Client: Which surface of the target does this minibinder cover? The target is an SH3b domain-containing protein from Streptomyces, and the binder has 64 residues.

Target sequence: MQLRAPARMAATAVLALSVTAGLAVTTAPTARAAQMPCKPRVYYKINTSGVNFRTGPSTSYASKGLLYKGDWGKKIATKGSWIKLRLGQKSRTGLAKNTTGWVAKKYAYDCVPLQLD

Starting binder: QPHYNFEAMEAGEDYSLDEVASALRYLVRELGDRARARRILDRLVETGELPPDFEREFEAIINS

Folding the sequences together gives this model.
């Protein structure tokens, strides 16, 4: 059932922000919304929804779940048309930060989009 | 005009579900090829990994 979480309802990470406000620390340095780093140029963002996050670099490997537009991670390997990412934050479907997996390279874009629709 | 590889989609090659939705709309609305759209959806259903919300969206496109 956890695989059914719609992308439109993946705002659970936003709800966690209100919990962090309960810490009695002045959190001004961390008040900014989390965002993908741009340097060094090893961070990639998924720009479309419903992308399989697979255990290996082909469609024959099992999917761990789906990545949605805005999920991002650090490139840690490449093979052919596949890129291995380590998630930089919890995915919209709840895959933990630092989970690794493979996506088709065509869905992984760096900080500066190179294509326009 | 969009560039889609419908043969690859029918064969089960990896596409994002947003791309599939766009392709299904094009097949139905521009090409009138609901039969191919049905084959693509049936293939995705066979994987067992298609979220129900996407399946409902794809069915709605095909039946529109």
């Amino acid at each position: 059932m956890q695989l059914r979480a719609p992308a439109r309802m993946a705002a659970t990470a936003v709800l966690a922000l209100s919990v962090t406000a309960g810490l009695a620390v002045t959190t001004a340095p961390t008040a900014r919304a989390a965002q993908m780093p741009c340097k060094p140029r090893v961070y990639y963002k998924i720009n479309t929804s419903g992308v399989n996050f697979r255990t290996g670099p082909s469609t024959s490997y099992a999917s761990k779940g789906l990545l949605y537009k805005g999920d991002w991670g650090k490139k840690i390997a490449t093979k052919g048309s596949w890129i291995k990412l380590r998630l930089g934050q919890k995915s919209r479907t709840g895959l933990a930060k630092n989970t690794t997996g493979w996506v088709a390279k065509k869905y992984a874009y760096d900080c500066v989009p190179l294509q326009l629709d | 005009q969009p560039h889609y590889n419908f043969e690859a989609m029918e064969a089960g090659e990896d596409y994002s579900l947003d791309e599939v939705a766009s392709a299904l709309r094009y097949l139905v609305r521009e090409l009138g090829d609901r039969a191919r759209a049905r084959r693509i959806l049936d293939r995705l259903v066979e994987t067992g990994e298609l979220p129900p919300d996407f399946e409902r969206e794809f069915e709605a496109i095909i039946n529109s």

Consultant: It covers a patch of strands, loops and a little helix. On the target, this includes the small residues Thr48, Ser49 and Gly50, the polar Asn52 and Thr59, the positively charged Arg54, and the hydrophobic or aromatic Leu66, Tyr68, Trp82 and Tyr107. The binder meets it mainly through residues 14 to 19, where a loop enters helix 2. All structures and binding outcomes here are computer predictions, not measurements. Each variant is built on the incumbent, the best design so far, and compared with it.

Client: What does P51D do, in the binder loop before helix 4?

Consultant: It gives a predicted loss. Pro51 rests against the target's Leu66, whereas the aspartate variant has no reliable bound arrangement. A charged group is probably a poor partner for leucine, and the loop may also miss proline's rigidity.

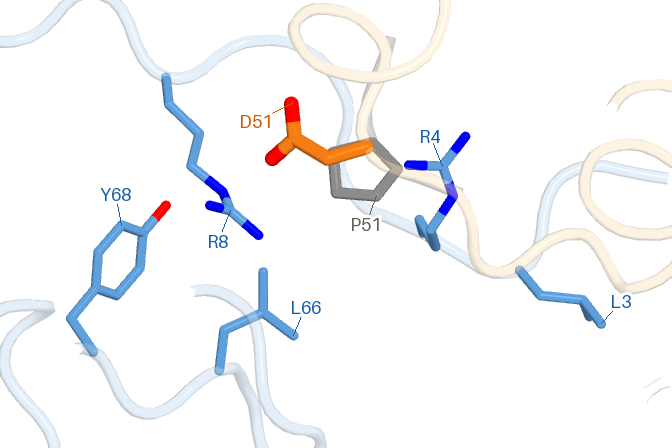
P51D with the old side chain in gray, the new one in orange, and target residues including Leu66 and Tyr68 in blue. Each close-up shows one of several predicted models, with close polar atoms joined by dashes; the discussion ignores those that don't recur across predictions.

Client: And L17I, in helix 2?

Consultant: The modelled interaction gets much weaker. Leu17 lies against the target's Gly50 and forms main-chain hydrogen bonds with Ser49 and Gly50. With isoleucine, the binder's placement becomes uncertain. Isoleucine branches closer to the backbone, which could hinder such a close approach.

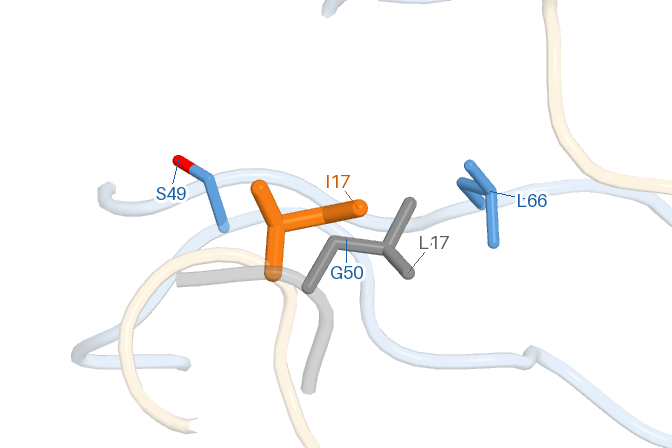
L17I laid onto the earlier pose, beside target Ser49, Gly50 and Leu66.

Client: How does D14Y fare, in the loop before helix 2?

Consultant: It is computed to be strongly unfavorable. Asp14 forms a salt bridge with the target's Arg54, hydrogen-bonds to Asn52 and nestles against Thr59 and Trp82, while its backbone bonds to Tyr107. The tyrosine variant yields no trustworthy complex. A bulky neutral ring presumably cannot stand in for a compact acid.

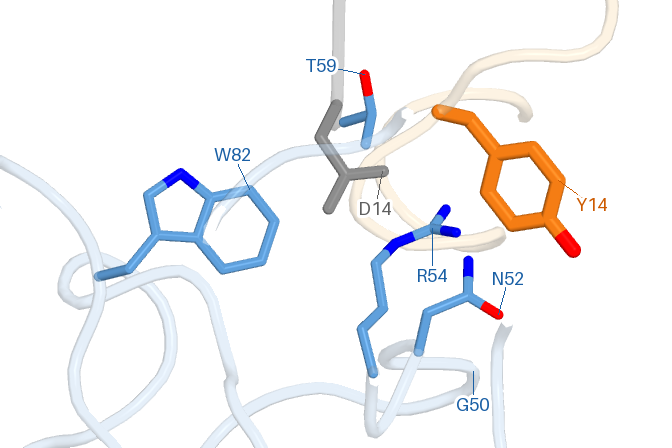
D14Y with target Gly50, Asn52, Arg54, Thr59 and Trp82.

Client: What about D18L, near the start of helix 2?

Consultant: This substitution is expected to reduce affinity. Asp18 sits against the target's Ser49 and hydrogen-bonds to its backbone through both main chain and side chain. The leucine variant cannot be placed with confidence, plausibly because its side chain offers no hydrogen bond.

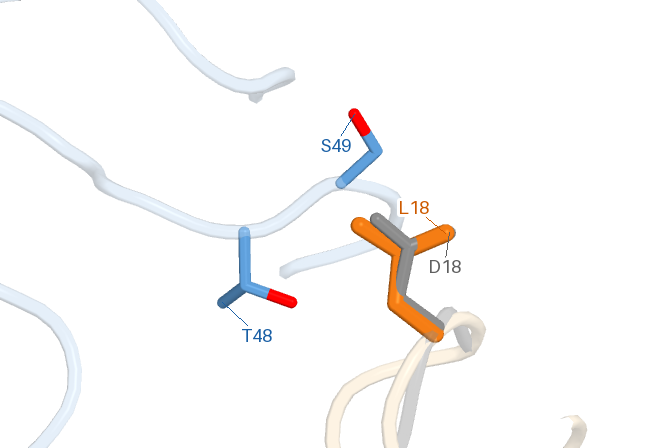
D18L overlaid on the earlier pose, with target Thr48 and Ser49.

Client: What happens with D14S?

Consultant: There is a large predicted loss, with no dependable binding geometry. Serine can hydrogen-bond, but it cannot reproduce aspartate's salt bridge to the target's Arg54. Since small serine and large tyrosine both do poorly, bulk alone seems an unlikely explanation.

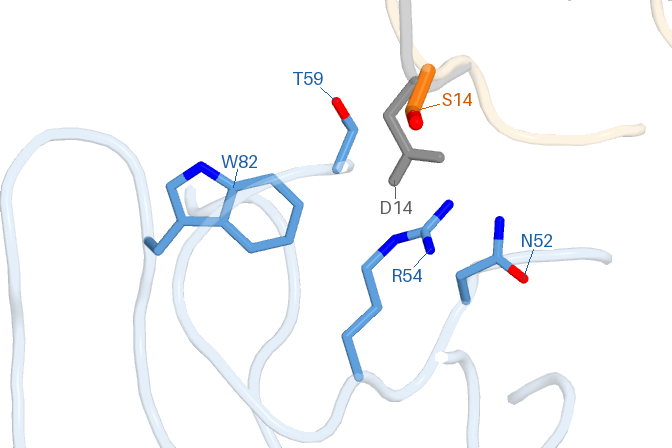
D14S laid onto the earlier pose, with target Asn52, Arg54, Thr59 and Trp82.

Client: How does D18H compare with the incumbent?

Consultant: Its modelled interaction is far weaker. Aspartate's hold on the target's Ser49 gives way to an uncertain placement. Histidine is polar, but its ring may have the wrong shape to bond with that backbone.

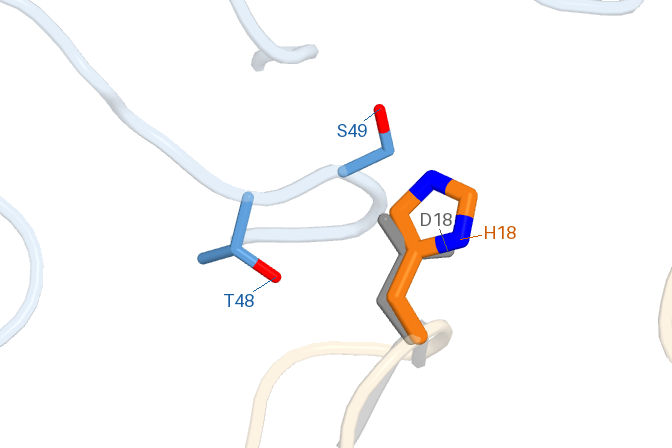
D18H superimposed on the earlier pose, near target Thr48 and Ser49.

Client: And S16Y, just before helix 2?

Consultant: It is expected to reduce affinity sharply. Ser16 fits against the target's Thr48 and Tyr107, hydrogen-bonding to the threonine with its hydroxyl and to the tyrosine with its backbone. No credible pose emerges for the variant, and the space is probably too tight for a ring.

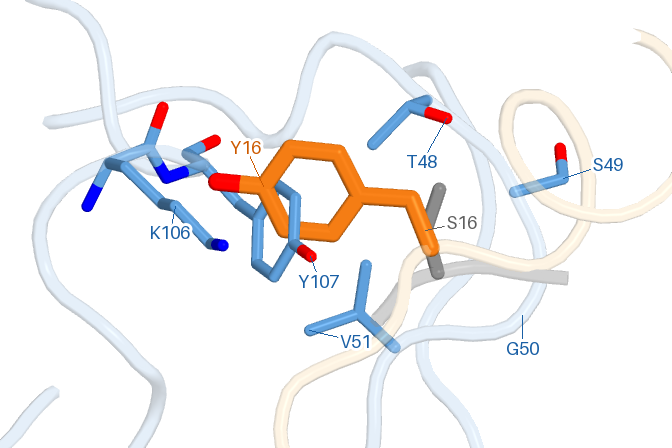
S16Y laid onto the earlier pose, with target residues including Thr48 and Tyr107.

Client: What does G12A do, in helix 1?

Consultant: It brings a predicted gain and becomes the incumbent. Neither glycine nor alanine keeps a contact with the target, but their neighbors change partners. The binder's Asp14 lets go of Asn52, Arg54 and Thr59 and forms a salt bridge with the target's Lys106, while the binder's Tyr15 picks up a hydrogen bond to Asn52. Alanine favors helices more than glycine does, so it may steady the approach to the binding loop.

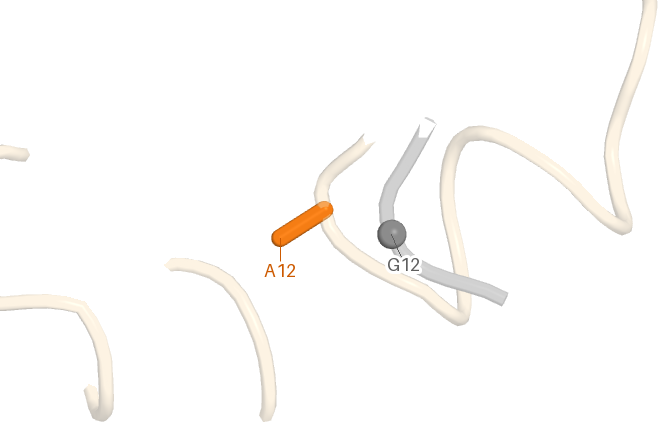
G12A, with no target residue close enough to be drawn.

Client: With Ala12 carried forward, what comes of D14R?

Consultant: It is computed to be unfavorable. Aspartate's salt bridge to the target's Lys106 and backbone bond to Tyr107 disappear as the binder takes a different pose. Arginine now lies against target Cys38, Arg41, Cys111, Val112 and Pro113, bonding to the Cys111 backbone but sitting near the like charge of Arg41. A positive side chain probably suits the original basic patch poorly.

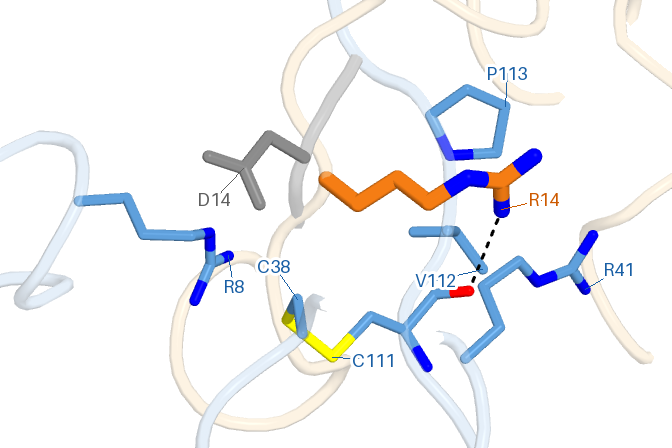
D14R with the old binder laid onto the new pose, near target residues including Cys38, Arg41 and Cys111.

Client: What is the outcome for D18Y?

Consultant: A large predicted loss. Tyrosine keeps the packing and main-chain bond with the target's Ser49, but lacks aspartate's side-chain bond. Elsewhere, the binder loses the backbone bonds from Asp14 to Tyr107 and from Leu17 to Ser49, along with Pro51's contact with Leu66. Taken with the leucine and histidine variants, this suggests that the short acid helps seat the whole binder.

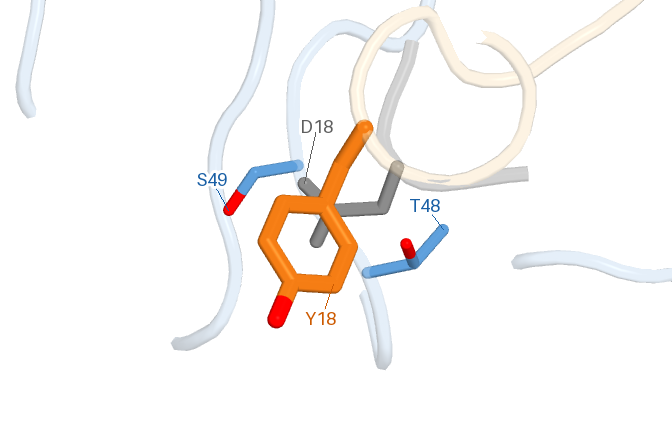
D18Y beside target Thr48 and Ser49.

Client: How about F54V, in helix 4?

Consultant: The modelled interaction gets weaker. Phe54 leans on the target's Tyr68, while valine makes no lasting contact, probably because it is too short to replace the aromatic ring. The binder's Tyr15 also loses its hydrogen bond to Asn52.

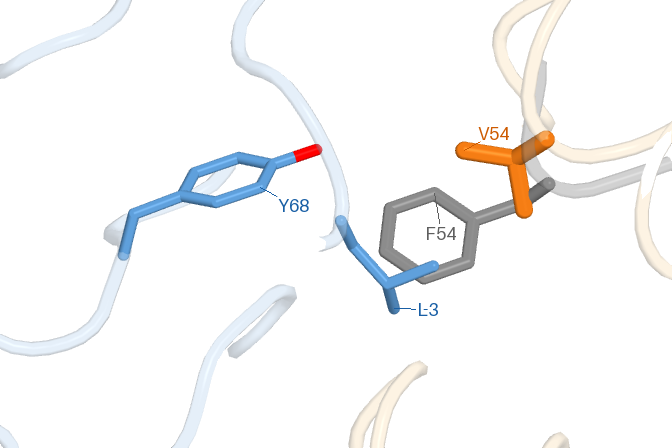
F54V with target Leu3 and Tyr68.

Client: And L44V, in helix 3?

Consultant: It is expected to enhance affinity greatly, and joins G12A in the new incumbent. Neither leucine nor valine touches the target consistently. However, the binder's Asp14 leaves Lys106 and regains its salt bridge with Arg54 and its contact with Thr59, while the binder's Glu13 pairs with Lys106. The bond from Tyr15 to the target's Asn52 is lost. Giving both basic residues an acidic partner may account for the gain, though the contacts do not explain how valine brings that about.

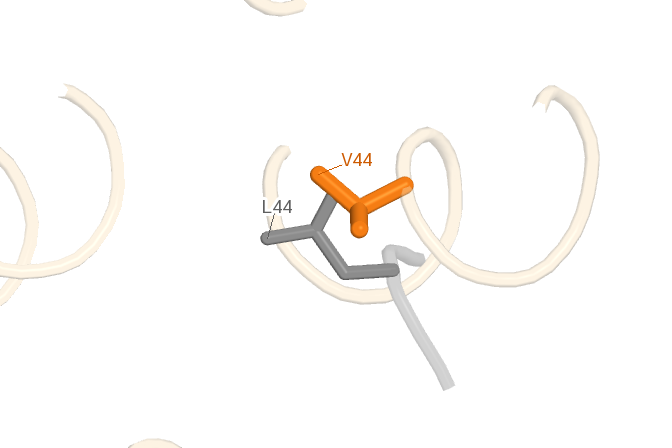
L44V, with no target residue near enough to be shown.

Client: On that background, what does E19Q do in helix 2?

Consultant: It is computed to be highly unfavorable. Glu19 lies against the target's Tyr107 and hydrogen-bonds to it. With glutamine, the binder sits differently and this position has no stable contact. The side chains are similar in size, so the charged carboxylate, a stronger hydrogen-bond acceptor, is likely what matters.

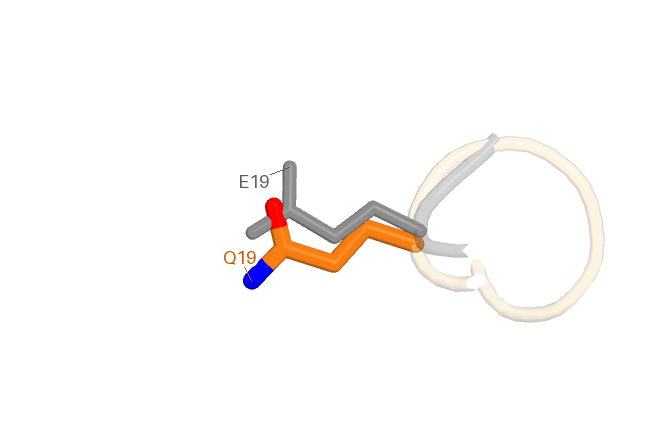
E19Q with the old binder laid onto the new pose and no target residue close enough to be drawn.

Client: What about Y15K, in the loop after helix 1?

Consultant: The modelled interaction weakens greatly. Tyr15 bonds through its backbone to the target's Tyr107, whereas lysine loses that bond and comes close to the target's Lys106. Repulsion between the positive charges is a plausible cause. A new contact between the binder's Glu49 and the target's Ser63 does not compensate.

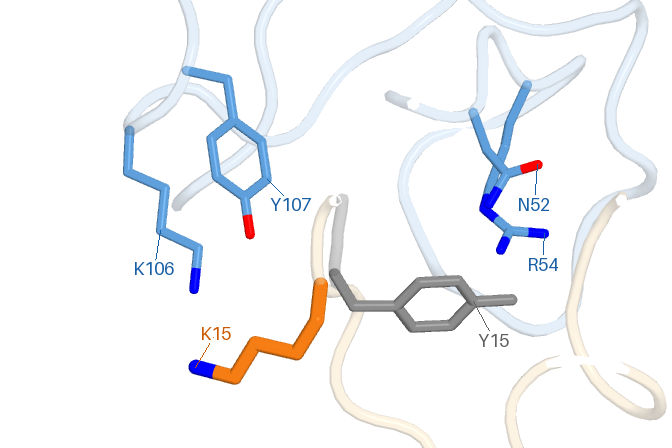
Y15K with target Asn52, Arg54, Lys106 and Tyr107.

Client: How does D14V turn out?

Consultant: It shows a predicted loss. Valine packs against the target's Trp82 and Ala104, but gives up the Arg54 salt bridge, the Thr59 contact and the backbone bonds to Lys106 and Tyr107. The binder's Ala12 gains a backbone bond to Thr59, while Glu13 parts from Lys106. Nonpolar packing apparently cannot replace the charge pairing.

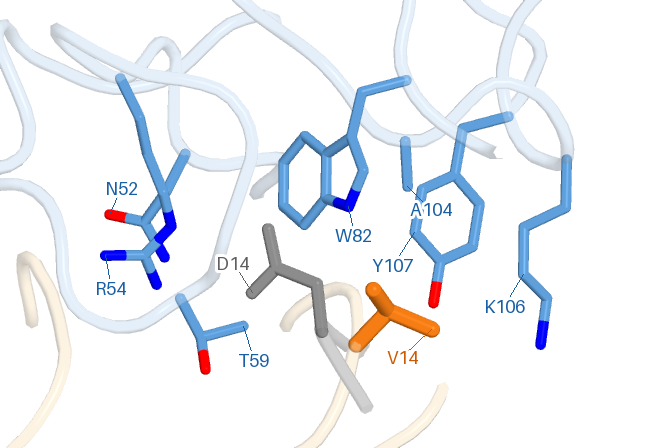
D14V among target residues including Arg54, Trp82 and Ala104.

Client: What is the effect of S22A, in helix 2?

Consultant: Predicted affinity is essentially unchanged, and the incumbent keeps its serine. Neither residue engages the target steadily, so the hydroxyl seems to contribute little.

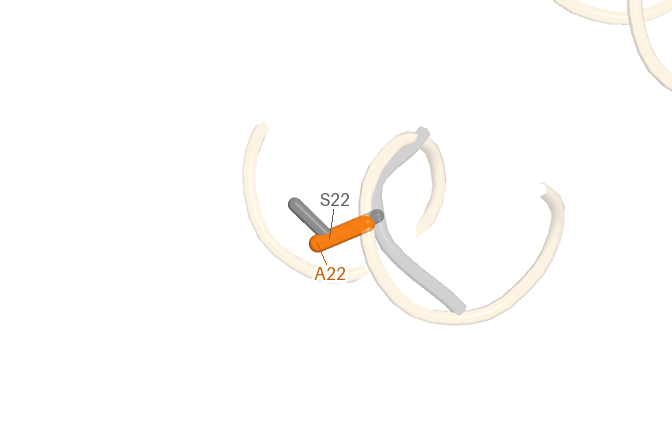
S22A, with no target residue within drawing range.

Client: And S16Q?

Consultant: It is expected to reduce affinity substantially. Serine's contacts with the target's Thr48 and Tyr107 vanish, and glutamine only grazes Thr78 in a different pose. As with tyrosine, the larger side chain probably does not fit the original site.

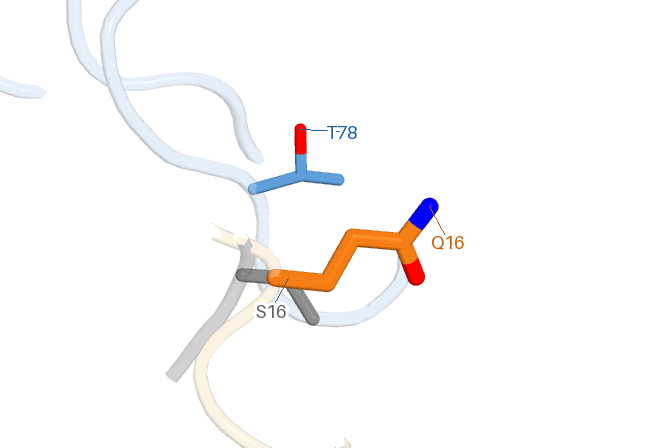
S16Q with the old binder laid onto the new pose, near target Thr78.

Client: Which design comes out best overall?

Consultant: The one carrying G12A and L44V, with a large predicted gain over the start and a confidently modelled interface.

Final binder: QPHYNFEAMEAAEDYSLDEVASALRYLVRELGDRARARRILDRVVETGELPPDFEREFEAIINS

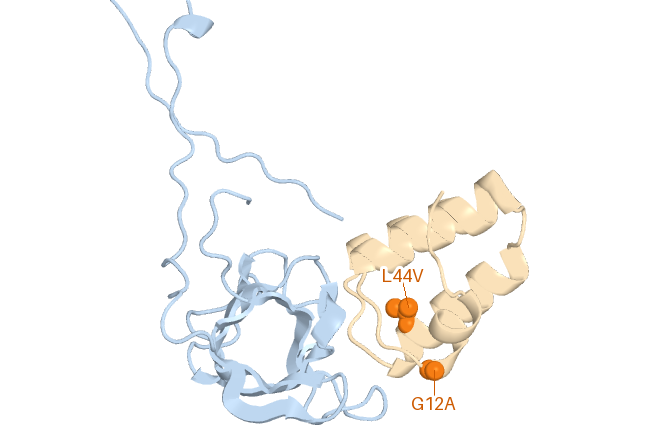
The final complex, with the target in pale blue, the binder in pale orange, and the G12A and L44V side chains as orange spheres.

Client: So what does this target want from a binder?

Consultant: The predictions favor an acidic segment at binder positions 13 to 19. Glu13 and Asp14 pair with the target's Lys106 and Arg54, and a small Ser16 fits against Thr48 and Tyr107. The binder's Leu17 and Asp18 hold the target backbone around Ser49 and Gly50, while Glu19 and the backbone of Tyr15 bond to Tyr107.

They also favor nonpolar rings at binder Pro51 and Phe54, against the target's Leu66 and Tyr68. In the final design, the backbones of binder Thr47 and Glu49 bond to Arg54 and Asn52 respectively, and Glu49 rests on Gly65 and Leu66, though no substitution tests those positions or Glu13.

The predictions argue against removing the acids at binder positions 14, 18 and 19, placing positive charge at 14 or 15, enlarging 16, branching near the backbone at 17, putting an acid at 51 or shrinking 54. They favor keeping those contact residues and supporting them with alanine at 12 and valine at 44, which appear to help indirectly.